# Designing a Minibinder for Ribonuclease VapC

The target is ribonuclease VapC from Actinomycetes, a member of a family known from bacterial toxin–antitoxin systems. The site is a largely helical surface that mixes hydrophobic side chains with polar and charged groups.

Target sequence: MKGPPTALLDTSALIKLDQIDDPLRLPQQSRISALTLAELSVGPLVTRSNHERAIRQARLQFAEFAESSFDALPFDADVARVFGRVSADLRRSGRKITARSFDAMIAATALFHGLPLITANPKDFDGIAELEIITL

Starting binder sequence: MKKKKLSKEEVIERAEAIKELFKKAKSIEELNEVKDQVYELLEQLKENGQIESLIYIAYLFSVAARAFEEIQ

Folding the sequences together gives this model.
């Protein structure tokens, strides 16, 4: 088996998989957070053109595939406790982040499950103690 | 008719071929036709229990999403 063993992909990594130069670098076992499913599902309630509708449909089909093919990790009370520590780390590093930030919640999920986080935006996670970051 | 199990190398080769078809598509209708091939590959992988290869389907959905955004 080749590539990293098991990793949590954040939403940016999942959306930007097309930018990987060698598909062999993709992880052998991938996890996502339920928050990523939520992010993929966000979009306008009304599409105004055939082009906008096609974009929305493609994203929803991606979300449906991700839900059926990956066992999304929940954001439960145990992860919420870790989220408090992540938020403190980010505030200490001078970053402005809300308690409802998907990035902080996804980072807490990775930390709670002991998984490295694969991201296209590694700078968003600077200052979070013990978080292993793998750049896409 | 059940399709054969693919090696990892064959999955990657098929995925890259589908990616090239997304690049060549000139309309939303053509993009949807290429997307059907993604679902065909997905079904082939699922029928053969190739769960570790489903990351390549995620890769292709990412390619599709960008193609739909860029086709304008």
């Amino acid at each position: 088996m080749k590539g990293p063993p098991t990793a949590l992909l954040d939403t940016s990594a999942l959306i930007k998989l097309d930018q990987i130069d060698d598909p062999l670098r993709l992880p052998q076992q991938s996890r996502i957070s339920a928050l990523t499913l939520a992010e993929l599902s966000v979009g306008p309630l009304v599409t105004r053109s055939n082009h906008e509708r096609a974009i929305r449909q493609a994203r929803l089909q991606f979300a449906e595939f991700a839900e059926s093919s990956f066992d999304a990790l929940p954001f439960d009370a145990d992860v919420a406790r870790v989220f408090g520590r992540v938020s403190a780390d980010l505030r200490r590093s001078g970053r402005k982040i809300t308690a409802r930030s998907f990035d902080a919640m996804i980072a807490a999920t990775a930390l709670f499950h002991g998984l490295p986080l694969i991201t296209a935006n590694p700078k968003d996670f600077d200052g979070i103690a013990e978080l292993e970051i793998i750049t896409l | 008719m059940k399709k054969k199990k693919l090696s990892k190398e064959e999955v990657i080769e098929r995925a890259e071929a589908i990616k090239e078809l997304f690049k060549k598509a000139k309309s939303i209708e053509e993009l949807n036709e290429v997307k059907d091939q993604v679902y065909e590959l997905l079904e082939q992988l699922k029928e053969n229990g190739q769960i570790e290869s489903l990351i390549y389907i995620a890769y292709l959905f990412s390619v599709a999403a960008r193609a739909f955004e860029e086709i304008q």

The 72-residue binder meets the site mainly through helix 3. Binder Ser62, Val63 and Arg66 gather around target Asp18, while binder Ile57, Ala58 and Phe61 lie against target Phe65. Helix 1 reaches target Pro23 and Leu24, and helix 2 reaches target His51, Ala54, Gln61 and Phe65.

All structures here are computed models, and all binding effects are predicted from them rather than measured. Mutations always refer to the binder, and each design is made from the best design so far.

## 1. S62H

Judged against the starting design, S62H confers greatly diminished predicted binding. Binder Ser62, in helix 3, hydrogen-bonds to the backbone of target Ile15, Leu17 and Asp18, and to the Asp18 side chain. With histidine there, the binder cannot be placed reliably on the target. The imidazole ring is probably too large for a position so close to the target's main chain.

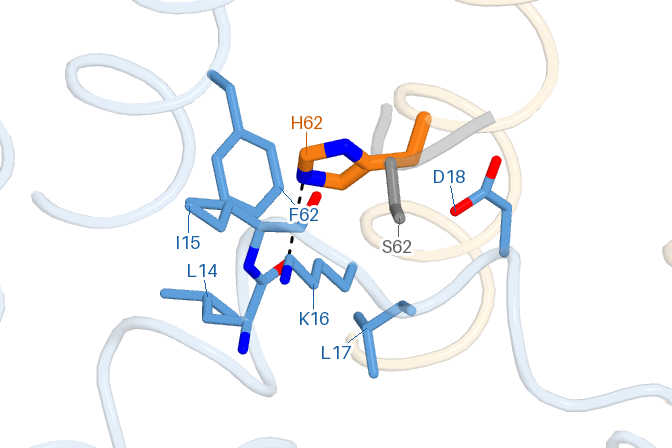
S62H near target Ile15, Leu17, Asp18 and Phe62, with the old side chain gray, the new one orange and target residues blue. Here and below, any dashes link polar atoms that lie close in one sampled model; the discussion ignores those that don't recur across predictions.

## 2. Y39R/S62L/I71V

Given Y39R/S62L/I71V, the variant is expected to fall far short of the starting design in binding. Binder Tyr39 in helix 2 and Ile71 in the terminal loop only graze target Gln61 and His51, respectively. Leucine removes the Ser62 hydroxyl and adds bulk, making it the likeliest cause, although no dependable complex emerges to confirm this.

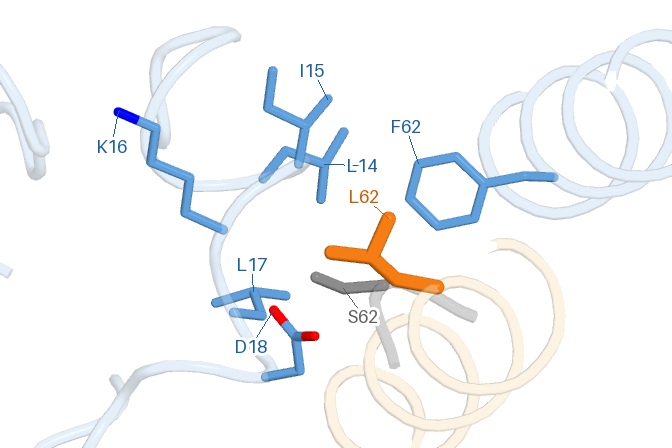
S62L beside target Leu14 through Asp18 and Phe62.

## 3. I28L/R66H/E69L

Compared with the starting design, the I28L/R66H/E69L variant is predicted to bind far worse. Originally, binder Ile28 in helix 2 touches target His51 and Ala54. In helix 3, Arg66 forms a salt bridge with target Asp18, and Glu69 rests against target Ile55. Histidine, shorter and mostly uncharged, would hardly preserve that bridge, but the variant's placement is uncertain and any of the mutations could contribute.

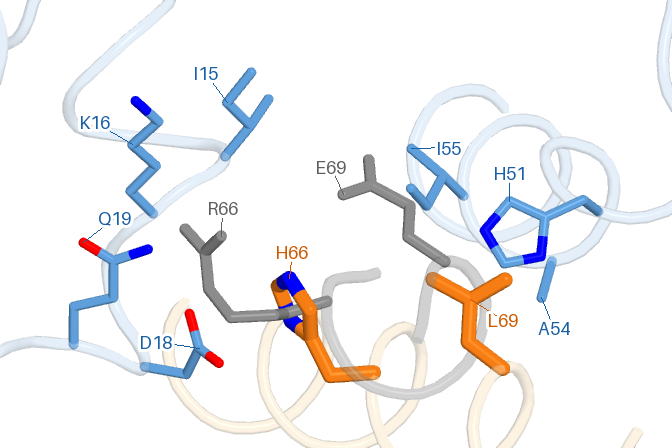
R66H and E69L with target Asp18, Gln19, His51 and Ile55.

## 4. K8L/E52I/S62D

Judged against the starting design, K8L/E52I/S62D confers much weaker predicted binding, with no trustworthy bound arrangement. Binder Lys8 in helix 1 and Glu52 in helix 3 are peripheral, both near target Gln28. Aspartate at binder position 62 would put a negative charge beside target Asp18 and nearby backbone carbonyls, a plausible source of repulsion.

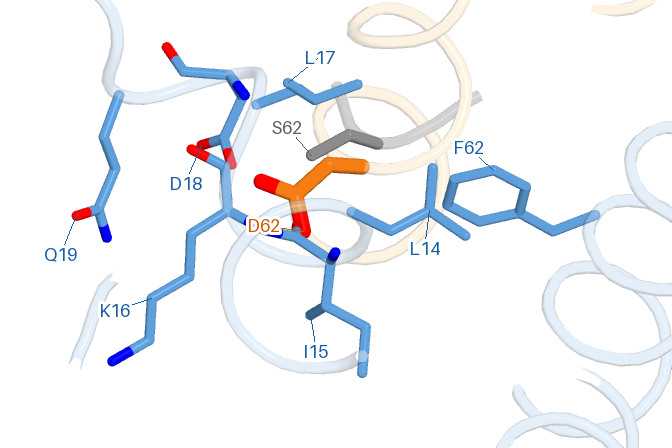
S62D, with the variant laid onto the earlier design's pose, near target Leu14 through Gln19 and Phe62.

## 5. E52D/Q72N

Given E52D/Q72N, the variant is expected to fall far below the starting design in binding. Binder Glu52 brushes target Gln28 and Gln29, and the binder's terminal Gln72 leans on target His51. Each mutation merely shortens a side chain by a methylene group, yet the model no longer settles on a convincing complex. These modest contacts do not explain so large a loss.

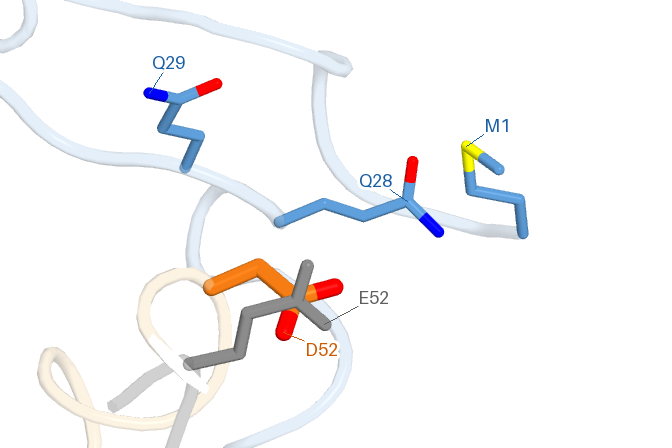
E52D near target Met1, Gln28 and Gln29.

## 6. E16L/I57V

Compared with the starting design, the E16L/I57V variant is predicted to bind better. In helix 1, Glu16 scarcely reaches target Pro23, whereas leucine lies against its nonpolar ring. In helix 3, the smaller Val57 keeps the contact with target Phe65, and binder Tyr59 shifts from target Ile20 to Leu26. Added hydrophobic contact, relieved crowding or both could account for the gain. Both mutations are carried forward.

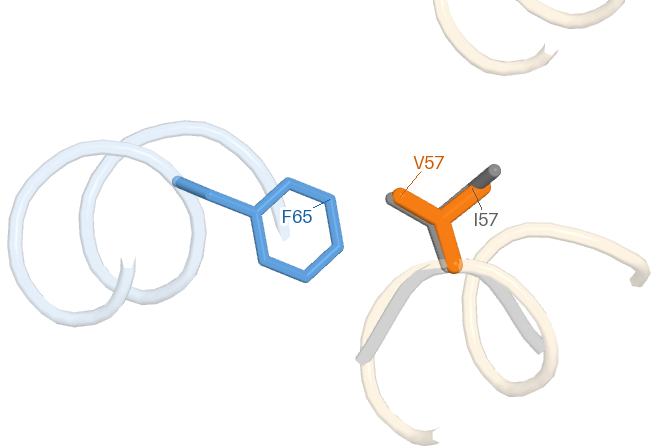
I57V beside target Phe65.

## 7. M1N/K8R/K35M

Judged against the best design so far, M1N/K8R/K35M confers diminished predicted binding. Binder position 1 makes no lasting contact, and position 8 stays at the fringe near target Leu24. The clearest change is in helix 2, where Lys35 hydrogen-bonds to target Gln61. Methionine lacks the donor amino group and loses the contact, which may explain the decline.

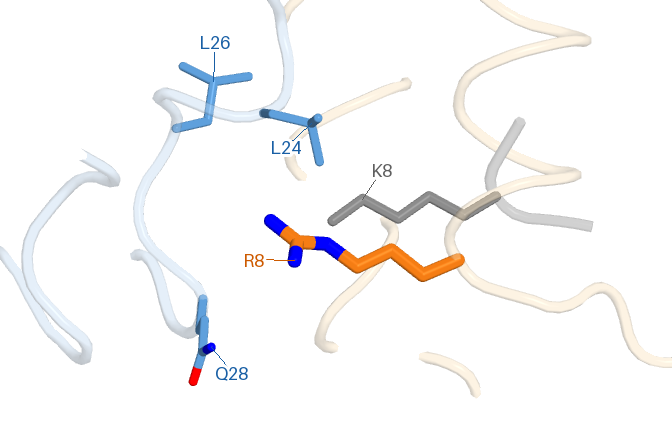
K8R near target Leu24, Leu26 and Gln28.

## 8. S62W/E69T

Given S62W/E69T, the variant is expected to fall far short of the best design so far in binding. Binder Trp62 trades the serine's hydrogen bonds for bonding to the target Leu14 backbone, and extends to target Ala58 and Arg59. Binder Thr69 settles against target His51 and Ile55. However, binder Ile28 and Lys35 lose their packing, suggesting that the indole fits only by displacing helix 2.

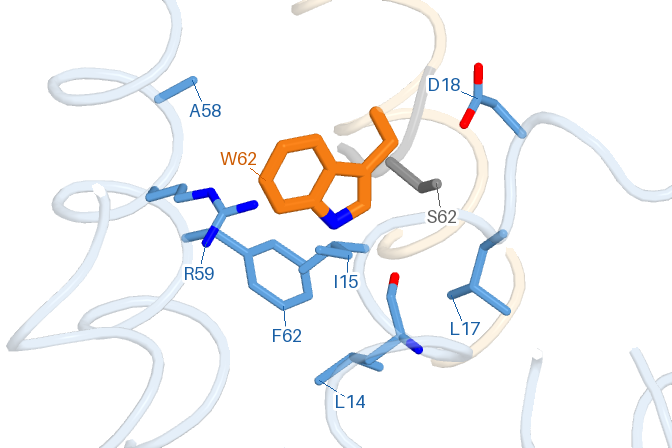
S62W among target Leu14, Ile15, Asp18, Ala58, Arg59 and Phe62.

## 9. V63A

Compared with the best design so far, the V63A variant is predicted to bind better. Alanine at this helix 3 position still touches target Asp18. Binder Lys19 now hydrogen-bonds to that residue's backbone, and binder Arg66 to the backbone of target Ile15. Replacing a branched side chain with a small, helix-favoring one probably lets these neighbors approach more closely. V63A is carried forward.

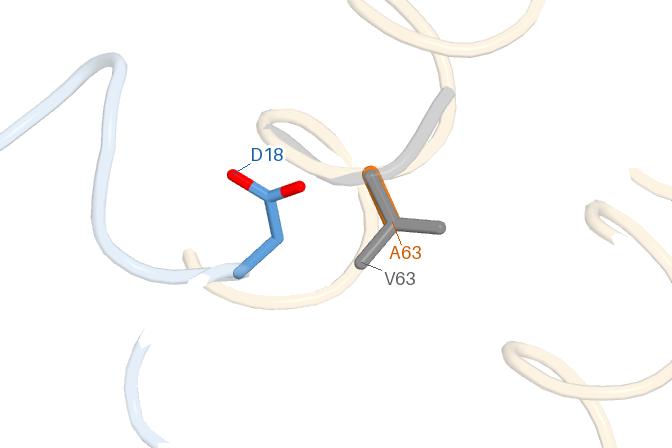
V63A beside target Asp18.

## 10. Y56F/A58I

Judged against the best design so far, Y56F/A58I confers sharply diminished predicted binding. In helix 3, Phe56 still covers target Pro23 and Leu26 but lacks the hydroxyl for hydrogen bonding to target Gln28. Binder Ile58 keeps target Phe65 and Phe70 and adds Leu17 and Ala66, yet helix 2 loses contacts at Ile28 and Lys35. The missing hydroxyl and a wedging effect of isoleucine are both plausible causes.

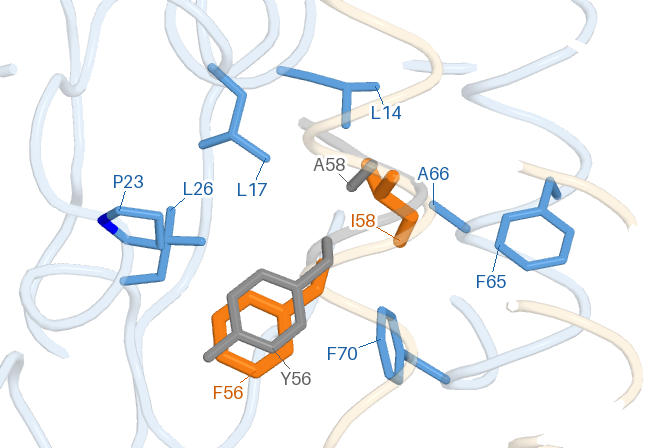
A58I and Y56F with target Leu17, Pro23, Leu26, Phe65, Ala66 and Phe70.

## 11. E52N

Given E52N, the variant is expected to fall short of the best design so far in binding. Like glutamate, binder Asn52 only skims the target loop around Gln28, but binder Tyr56 loses its hydrogen bond there and binder Tyr59 moves from target Leu26 to Ile20. Every replacement of Glu52 has accompanied a loss, so its length and charge may help indirectly.

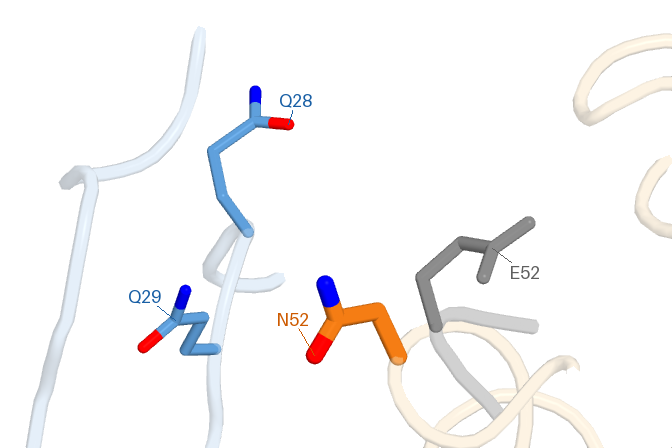
E52N near target Gln28 and Gln29.

## 12. L42V/V57F

Compared with the best design so far, the L42V/V57F variant is predicted to bind far worse. Position 42 in helix 2 and position 57 in helix 3 both keep contact with target Phe65, and the new ring also reaches target Phe62. Binder Ile28 and Lys35 again lose their packing, as though the added bulk props helix 2 away, although the shorter Val42 may also contribute.

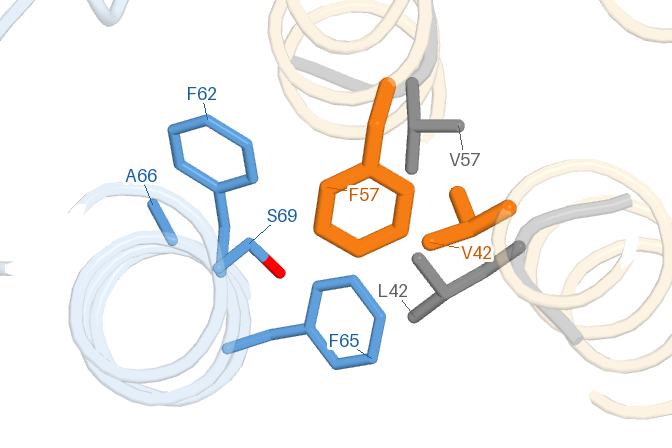
V57F and L42V with target Phe62, Phe65, Ala66 and Ser69.

## 13. V57I

Judged against the best design so far, V57I confers greatly diminished predicted binding. The restored isoleucine still meets target Phe65, but binder Leu54 loses target Ser69, and binder Ile28 and Phe68 lose interactions with target His51. This reversion isolates position 57: even one extra carbon appears to disturb the fit, suggesting that valine contributes to the gain in design 6.

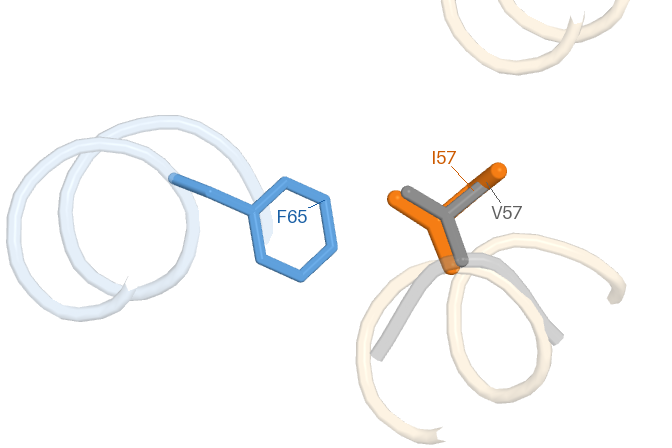
V57I beside target Phe65.

## 14. F68Y

Given F68Y, the variant is expected to roughly equal the best design so far in binding. Either ring, near the end of helix 3, lies across target Ala54, Ile55 and Ala58, while the residue's backbone hydrogen-bonds to target His51. The added hydroxyl finds no new partner, and the mutation is not adopted here.

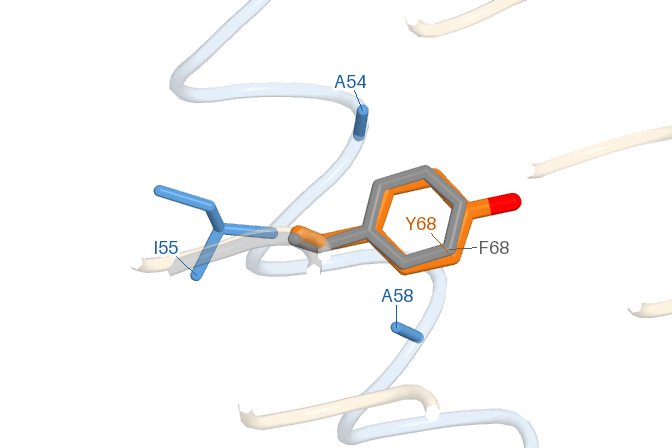
F68Y against target Ala54, Ile55 and Ala58.

## 15. K19H/L42P/F61W

Compared with the best design so far, the K19H/L42P/F61W variant is predicted to bind about equally. In helix 1, His19 touches target Asp18 without lysine's hydrogen bond. Binder Pro42 still meets target Phe65, although proline usually strains a helix, and binder Trp61 keeps target Gln61, Phe62 and Phe65. Gains elsewhere, including a hydrogen bond from binder Tyr39 to target Gln61, may offset the losses. These mutations are not retained.

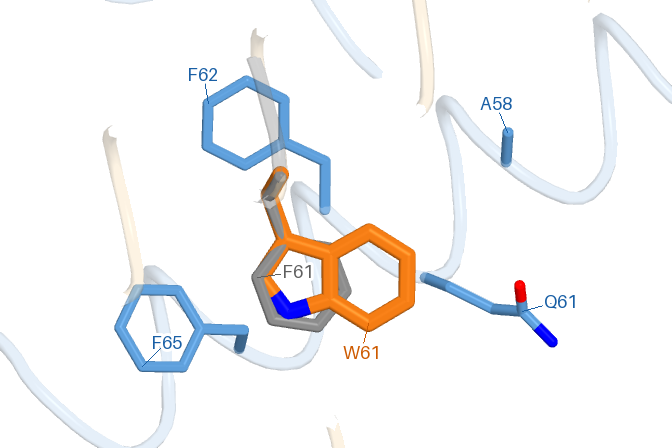
F61W with target Ala58, Gln61, Phe62 and Phe65.

## 16. K19L/K35Y/L54I

Judged against the best design so far, K19L/K35Y/L54I confers much weaker predicted binding. It replaces the lysines that hydrogen-bond to target Asp18 and Gln61, and introduces β-branching where helix 3 meets target Ser69. Losing those amino groups is a reasonable explanation, but the complex is too uncertain to show what the new side chains do.

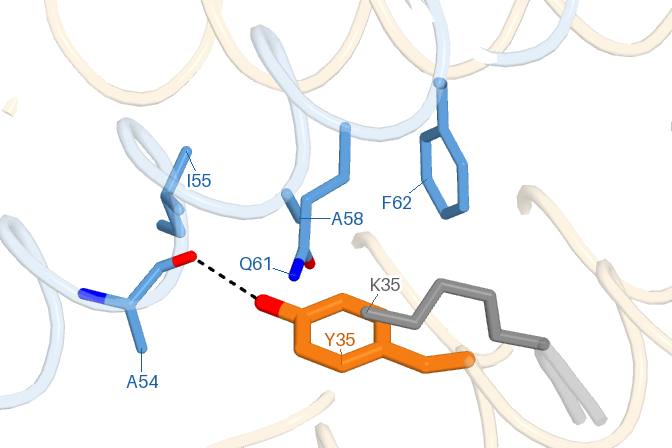
K35Y near target Ala54, Ile55, Ala58, Gln61 and Phe62.

## 17. F61I/A63F

Given F61I/A63F, the variant is expected to fall far below the best design so far in binding. Binder Ile61 retains target Phe62 and Phe65 but no longer reaches Gln61. Binder Phe63 touches target Asp18, while binder Lys19 loses its hold on that residue. This fits the preference for a small residue at position 63 seen in design 9, though removing the ring at position 61 may also matter.

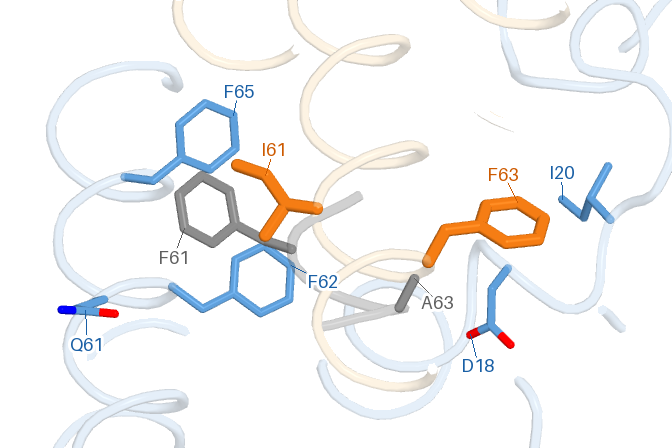
F61I and A63F with target Asp18, Ile20, Gln61, Phe62 and Phe65.

## 18. S62A/A65L/F68Y

Compared with the best design so far, the S62A/A65L/F68Y variant is predicted to bind better. Binder Ala62 gives up serine's hydrogen bonds but nestles against target Ile15, Leu17, Asp18 and Phe62, suggesting that small size matters more than the hydroxyl. A turn along helix 3, Ala65 hardly reaches target Ala58, whereas leucine extends to target Ile15 and Arg59, probably burying more nonpolar surface.

Binder Tyr68 keeps the phenylalanine's contacts. Because F68Y alone is about neutral, the gain likely comes from S62A, A65L or their combination. All three mutations are kept.

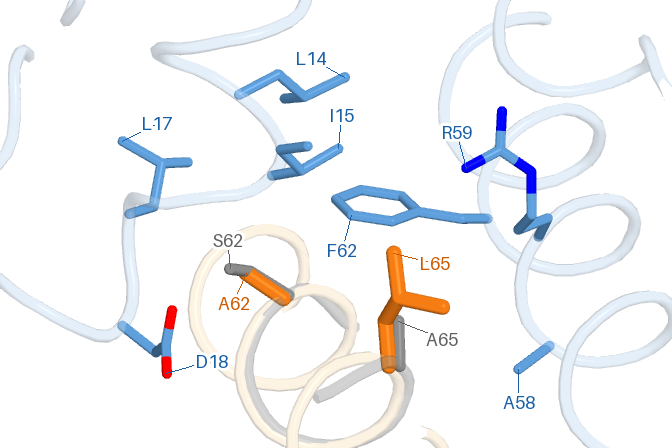
S62A and A65L among target Ile15, Leu17, Asp18, Ala58, Arg59 and Phe62.

## The resulting binder

Design 18 is the best overall, carrying E16L/I57V/S62A/V63A/A65L/F68Y. It is predicted to bind far better than the starting design, and its interface is modelled with confidence.

Final binder sequence: MKKKKLSKEEVIERALAIKELFKKAKSIEELNEVKDQVYELLEQLKENGQIESLIYVAYLFAAALRAYEEIQ

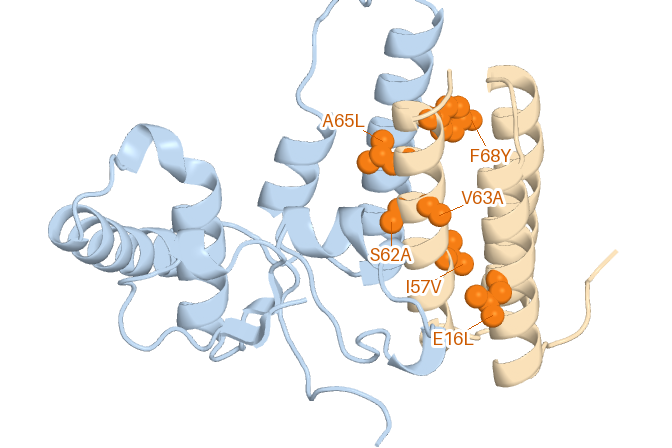
The whole final complex, with the target pale blue, the binder pale orange and side chains that differ from the start as orange spheres.

## What this target wants from a binder

The predictions favor a closely seated helix 3 with small side chains at its tight spots: alanine at binder positions 62 and 63, beside target Asp18, and Val57 and probably Ala58 against target Phe65. Larger nonpolar groups fit around them, with aromatic rings at binder positions 56, 59, 61 and 68. The favored design also has Leu65 reaching target Ile15 and Leu16 covering target Pro23, although neither is tested alone.

Polar contacts complete the modelled interface. Binder Arg66 and Lys19 engage target Asp18, binder Lys35 bonds to target Gln61, and binder Tyr56 to target Gln28. Keeping binder Glu52 is also favored, for unclear reasons.

The predictions argue against added bulk at binder positions 57, 58, 62 and 63, and probably against negative charge at 62. A larger side chain can gain local contacts while binder Ile28 and Lys35 lose theirs, so each mutation is best judged across the whole interface.